Side-chain recognition between a minibinder and a recombinase catalytic domain

The target, a resolvase/invertase-type recombinase catalytic domain-containing protein from Vibrionaceae: MKRIGFVLLDQDREMQSYELNKAGCNAVIESLCIDDAIEQLSEGDVLVLWRMDKLAQSVEELKPKLDRVQGCGACLELIFEGLNTCDDGEWLSQLIEVVNKL

The starting binder, a helical minibinder of 85 residues: MRRVARKLRALLRRARRAIRRFDDSPEAIKELLRDIIRDIRSDSESPIEAISVLVRLMARKKRRRRRGRAPKRVIRVLREYIEEL

This is the structural model for those sequences.
């Protein structure tokens, strides 16, 4: 089980790096595209992000990205939100769908 | 960061008000929570930011806040509301 941190190369790069370092990651991938980090996931891994907006750039893309992470057998950890989908995240997909409809 | 903090504080105040009304009218609290979701989306230039605030409210993590029971009630009502849609 590895904790793989992803830093999106945006204006918040340094803050993301700081928060991921505090959270503790086995490796950190910095890229313009989160797919580079998702491709490194194996079953039992945790993808660690600062916040949900680092997972996708639009609400419509949130569900597909979450599905890809979970399809690898990995969990998503969101530092700002305080959520790890291994522990408490079954409702997250439903919430994203509700927000998309409203 | 200041925008996120203000929106989080506003959401927490709305959630706390909803908790106080929960025992009186479950339907009214569901409508209030729906209005909170819509207000956050309309006040944000990013709908993802609104989702982030809601997820933070609903997450089961250790909290530095002293009102753990109140968040649990809000979480239960939000989950019930989401499941009905």

The site is a largely nonpolar surface. The target's W91, L92, L95, V98 and V99 run along a helix that leads to the terminal L102, and beside them lie M52, V59 and the F80–L83 segment. The charged R51, D53 and E81 border this surface. The binder's third helix makes most of the starting contacts, while its second and fourth helices reach the end of the target chain.

All structures and changes in binding described here are predictions of a model, and none has been measured at the bench. Each design makes its replacements in the best binder so far and is compared with it.

1. With L54F and R60E, computed binding goes down. The binder's L54 rests against the target's L95, whereas R60 has no lasting partner. After the replacements the model cannot place the binder with confidence, so there are no new contacts to read. The bulkier ring or the reversed charge could be responsible, and neither is kept.

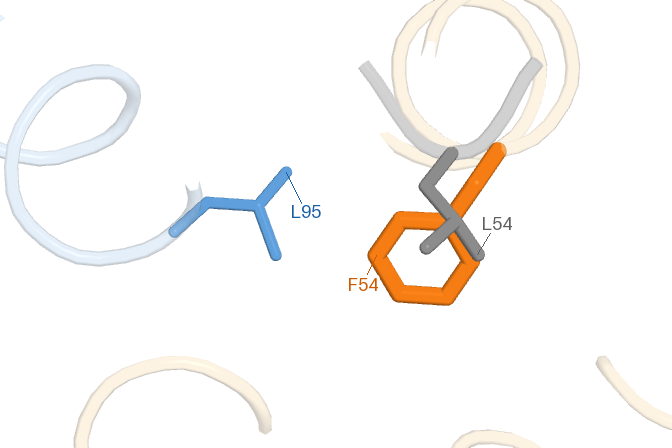
L54F beside the target's L95, with the old side chain in gray, the new one in orange and target residues in blue, as in all the close-ups. These views use one predicted model apiece and draw its polar contacts as dashes; the text follows the consensus of the predictions, so the two can differ.

2. R56Y raises computed binding and becomes the best design so far. On the third helix, arginine lies against the target's F80 and E81 and hydrogen-bonds to the F80 backbone. Tyrosine gives up that bond but keeps both neighbours, and its ring plausibly makes a better partner for the phenylalanine. The binder's first helix also comes into contact, with V4, L8 and L11 meeting the target's M15, W50 and R51, respectively.

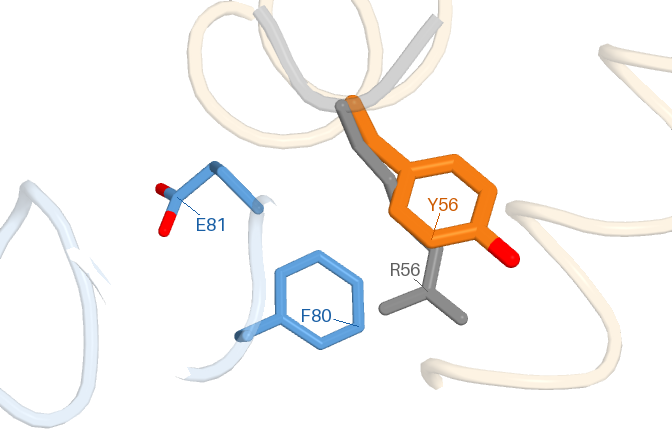
R56Y with the target's F80 and E81.

3. The combination of L11V, I37Y and I75N sends computed binding sharply down. The shorter V11 no longer holds the target's R51 and F80, and the polar N75 lets go of its Q94. Y37 reaches the target's V99 as well as L102, but the binder as a whole shifts. The losses at both flanks may outweigh that gain, although no single replacement can be blamed.

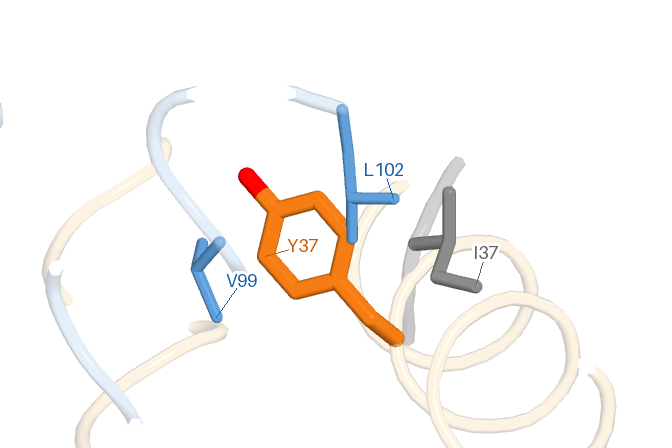
I37Y with the target's V99 and L102.

4. Computed binding goes down with S52Q and V55A. The binder's Q52 retains the serine's hydrogen bond to the target's E81 and adds one to D53. V55, however, sits among the target's M52, E81, W91 and L92, and alanine reaches only W91. Underfilling this central pocket is the likelier cost, and the pair is discarded.

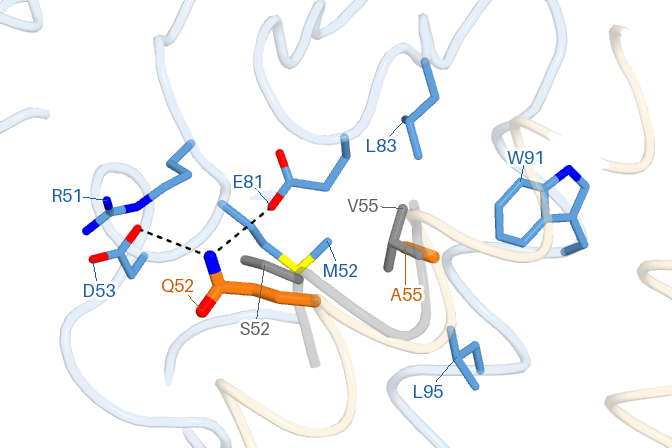
V55A and S52Q among the target's R51, M52, D53, E81, L83, W91 and L95.

5. R67K lowers computed binding. The replacement preserves a positive charge on the fourth helix, and neither side chain holds a steady contact with the target. Contacts made by the distant first helix disappear, but nothing at position 67 itself explains the result.

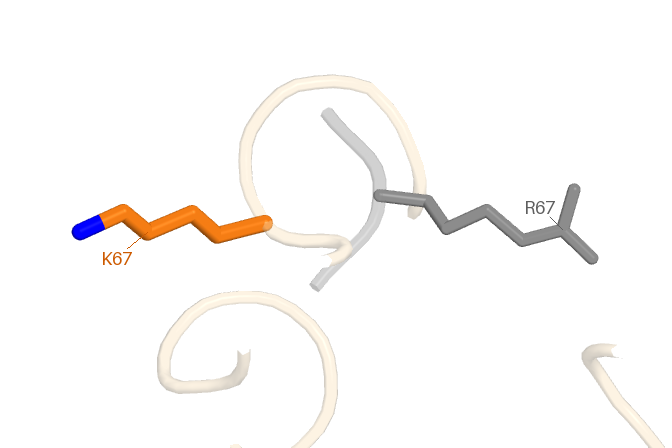
R67K, with no target residue near enough to be drawn.

6. Under L78H, computed binding falls a long way. The binder's L78, on the fourth helix, lies against the target's V98. Histidine leaves that partner and only grazes the target's R51, in a shifted arrangement that brings the binder's second helix onto the target's L95 and V98. A polar ring seems a poor substitute for leucine on this nonpolar surface.

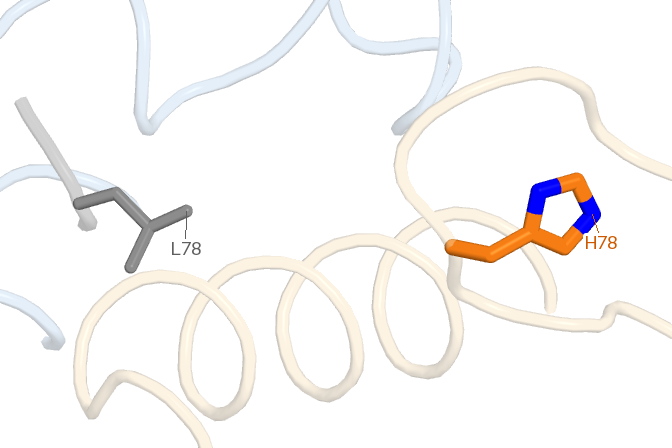
L78H, with the earlier binder superimposed on the new pose and no target residue near enough to be drawn.

7. Together, K61Y and P71R take computed binding down. K61, in a loop of the binder, forms a salt bridge with the target's D88, which tyrosine cannot replace. R71 pairs with D88 instead and stays against the target's W91, as the proline does. The bridge thus moves, but the first helix loses contacts and the binder's E49 comes close to the like-charged target residue D53. Either may contribute to the decline.

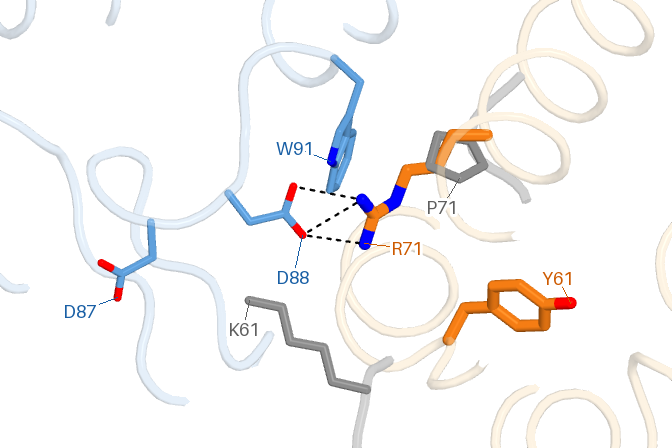
P71R and K61Y with the target's D87, D88 and W91.

8. When P71Q is the only replacement, computed binding goes down. Proline and glutamine both lie against the target's W91 from the binder's fourth helix. With no partner gained or lost, the contacts leave the decline unexplained.

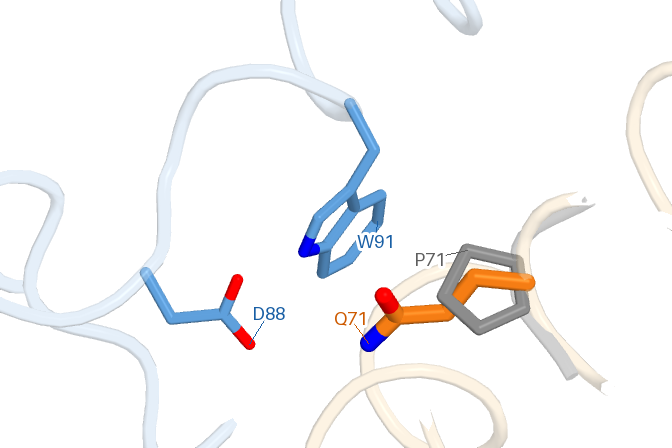
P71Q with the target's D88 and W91.

9. A59K brings a large drop in computed binding. Near the end of the third helix, the alanine's methyl group fits against the target's L83 and W91. Lysine touches G82 and L83 but loses the tryptophan, and contacts of the first helix are lost as well. A long, charged side chain is probably hard to accommodate where the two proteins approach so closely.

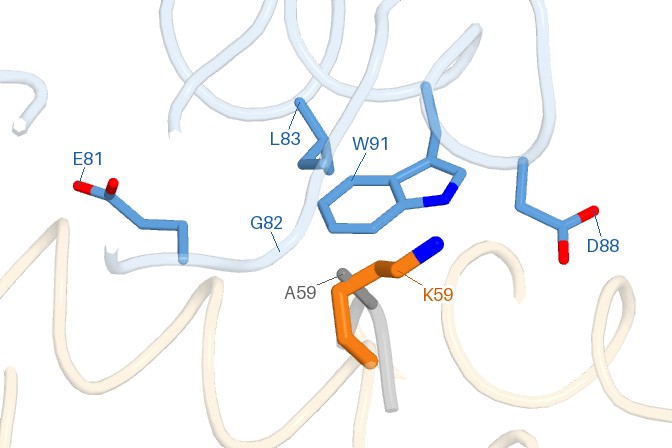
A59K with the target's E81, G82, L83, D88 and W91.

10. With I82V, computed binding stays about level. Near the binder's C terminus, isoleucine touches the target's V98, K101 and L102, and the shorter valine gives up V98. This edge of the interface appears to tolerate the loss, but there is no gain and I82 remains.

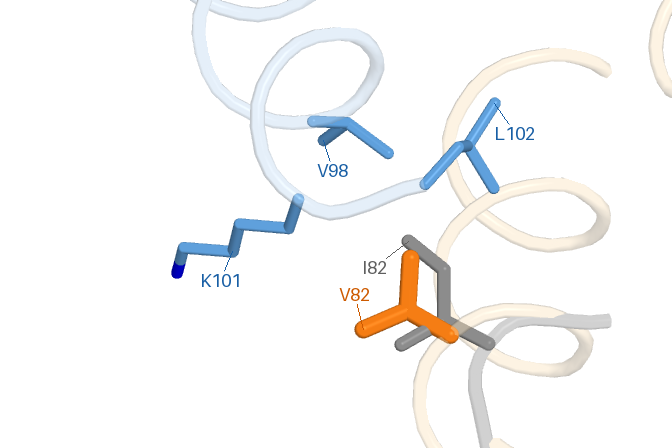
I82V with the target's V98, K101 and L102.

11. Computed binding goes down steeply with M58F. Methionine on the third helix lies against the target's W91 and L95, and phenylalanine has the same partners. The contacts lost are those of the first helix with the target's M15, W50 and R51. A rigid ring may fit less well than a flexible chain, but the local contacts alone do not account for so large an effect.

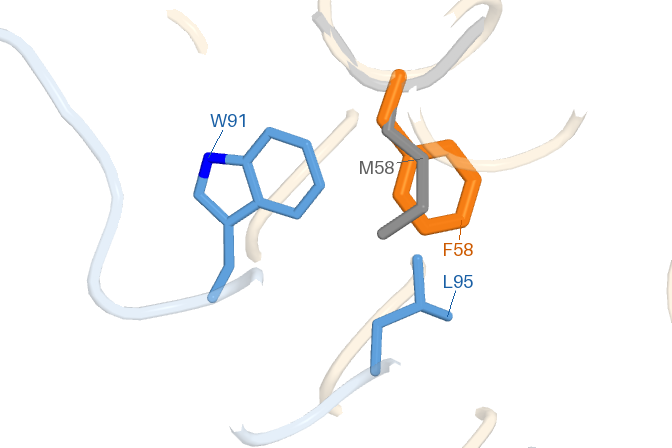
M58F with the target's W91 and L95.

12. With E49A, S52Q and P71Q, computed binding goes up, making this the best design so far. A49 gives up the glutamate's salt bridge with the target's R51. The binder's Q52 hydrogen-bonds to the target's D53 and E81 and lies against its M52, while Q71 adds a hydrogen bond involving backbone to its contact with the target's W91. The first helix also changes partners, with L8 now on the target's F80. Removing an acid near D53 may help glutamine settle there. Since P71Q lowers computed binding alone, and S52Q does so alongside V55A, the credit belongs to the combination.

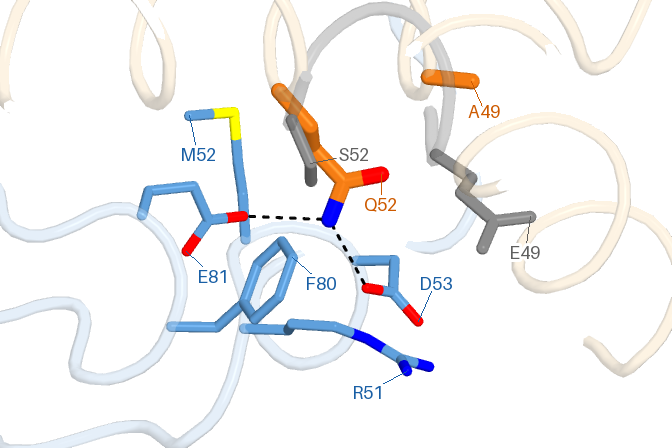
S52Q and E49A with the target's R51, M52, D53, F80 and E81.

13. I51N, I75L and I82M together drive computed binding far down. The binder's I51 nestles among the target's M52, L95, I96 and V99. Asparagine finds a hydrogen bond to the target's N100 but loses L95 and I96. As the binder shifts, L75 loses the isoleucine's hold on the target's W91, Q94 and L95, and M82 moves onto Q94, L95 and V98. An amide in a nonpolar pocket is a plausible cause, though its effect is not isolated.

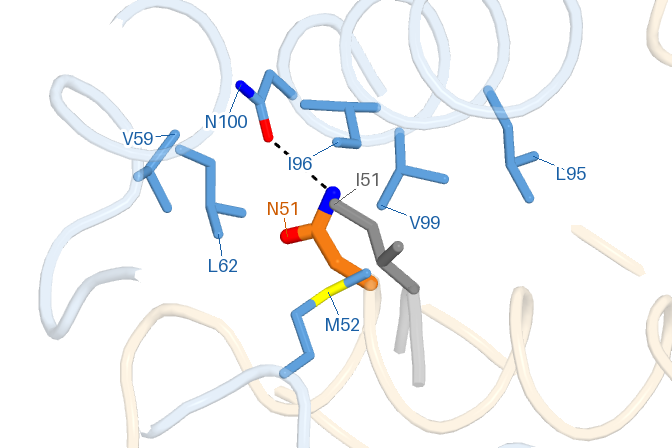
I51N among the target's M52, V59, L62, L95, I96, V99 and N100.

14. I82L leaves computed binding essentially unchanged. Leucine meets the same target residues as isoleucine: V98, K101 and L102. Taken with the earlier valine, this suggests that branching matters little at this position, and I82 stays.

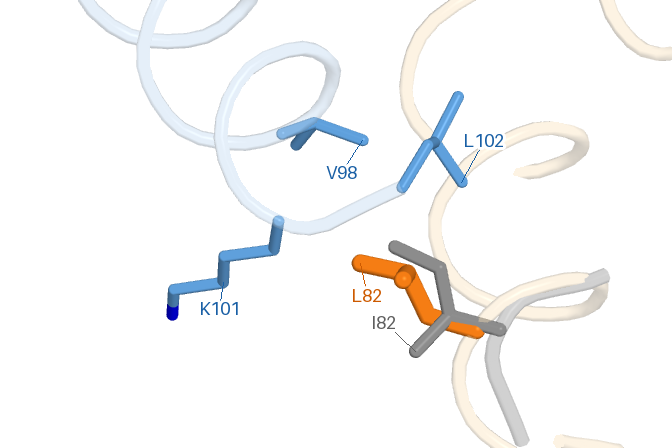
I82L with the target's V98, K101 and L102.

15. In the present background, A59K takes computed binding down. Alanine and lysine now both touch the target's G82, and the binder's Q71 gains a hydrogen bond to the target's D88. The contacts show no obvious penalty, but the direction agrees with design 9 and with a preference for a small residue here.

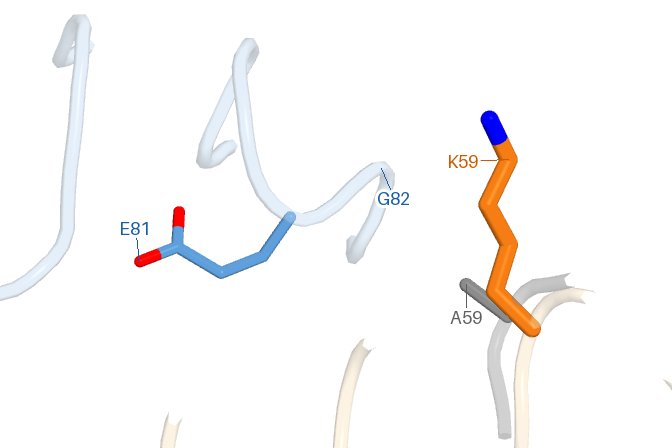
A59K with the target's E81 and G82.

16. Computed binding goes up with I37V and L54M, and both are carried forward in the best design so far. On the second helix, isoleucine only brushes the target's L102, whereas the smaller valine settles against it. On the third, methionine keeps the leucine's contact with the target's L95. The binder's M1 and I82 lose their contacts with the target's Q57 and L102, respectively. The gain may reflect a better fit among nonpolar groups, but it cannot be divided between the replacements.

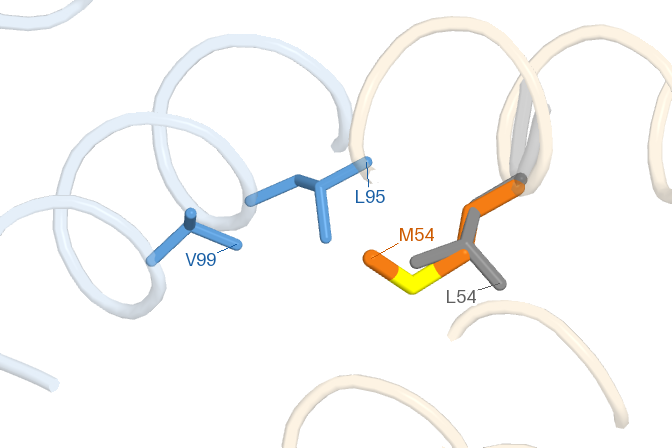
L54M with the target's L95 and V99.

17. Pairing M58I with A59K makes computed binding go down markedly. I58 remains against the target's W91, and K59 forms a hydrogen bond to the target's G82 backbone and a salt bridge with its D88. The binder shifts, however, and its Q52 loses the target's M52 and D53. The new polar contacts apparently fail to repay the disturbance, to which the branched isoleucine may also contribute.

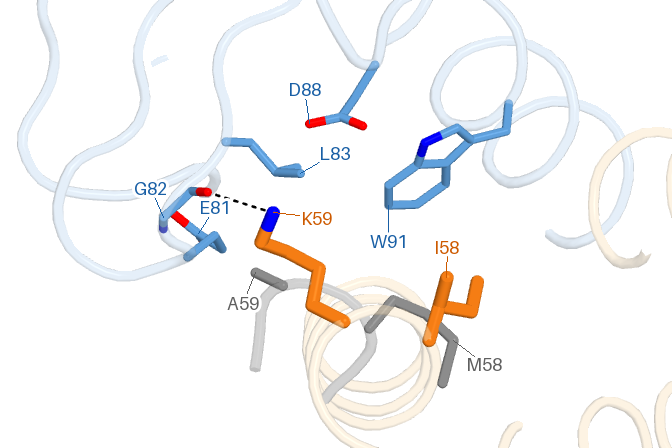
A59K and M58I with the target's E81, G82, L83, D88 and W91.

18. V55M and R79K lower computed binding. The binder's V55 touches the target's E81, L83 and W91, and methionine extends to the target's M52, L78 and L92 as well. K79, like the arginine, lies against the target's V98. Meanwhile the binder's R60 loses its hydrogen bond to the target's E81 backbone. Methionine may overfill the pocket, although a cost from the lysine cannot be excluded.

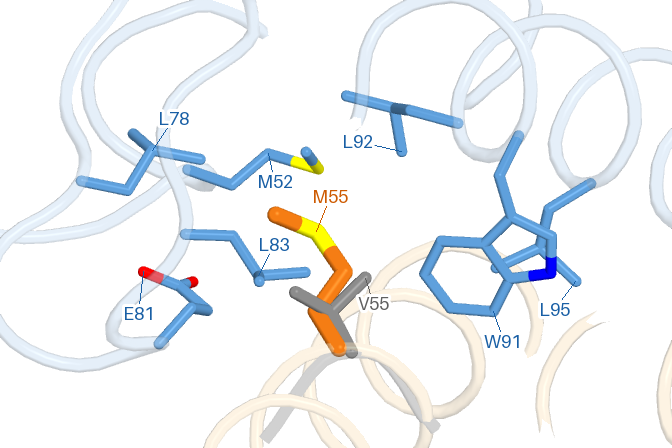
V55M among the target's M52, L78, E81, L83, W91, L92 and L95.

The best design overall is design 16, which carries I37V, E49A, S52Q, L54M, R56Y and P71Q. Its computed binding is far above that of the starting binder, and the model is confident of its interface.

Its sequence is: MRRVARKLRALLRRARRAIRRFDDSPEAIKELLRDIVRDIRSDSESPIAAIQVMVYLMARKKRRRRRGRAQKRVIRVLREYIEEL

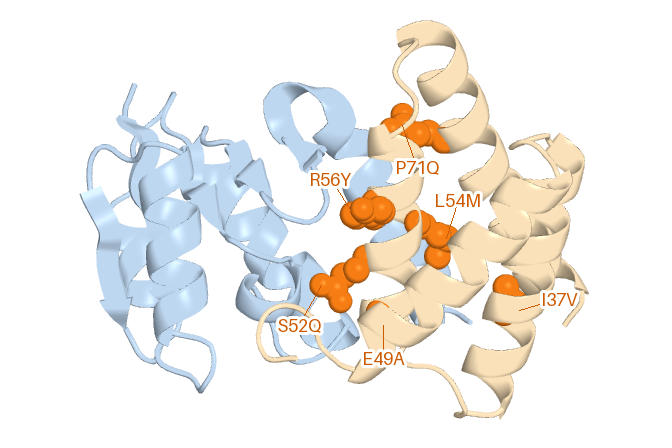
The final complex, with the target in pale blue, the binder in pale orange and the side chains that differ from the start as orange spheres.

The predictions favor a binder that covers the target's nonpolar helix with aliphatic and methionine side chains of well-matched size. On the binder's third helix, I51 fills the space among the target's M52, L95, I96 and V99, while M54 meets L95, and V55 and M58 meet W91. On the fourth, I75 and L78 continue this cover from the target's W91 to V98. The binder's V37 and I40 enclose the target's L102. Position 82 is more permissive, accepting isoleucine, leucine or valine.

At the rim, the predictions favor tyrosine at binder position 56 against the target's F80. They also favor glutamine at 52, bonding to the target's D53 and E81, when it comes with A49 and Q71. In the final model the binder's R60 bonds to the target's E81 backbone, and its R67 pairs with the target's D88.

The clearest replacements to avoid, each lowering computed binding greatly on its own, are histidine at 78, phenylalanine at 58 and lysine at 59, where alanine is preferred in every background tried. Evidence from combined replacements also argues against asparagine at 51 or 75 and against shrinking or enlarging V55. Added hydrogen bonds and salt bridges do not reliably raise predicted binding, especially when the nonpolar fit is disturbed to make them.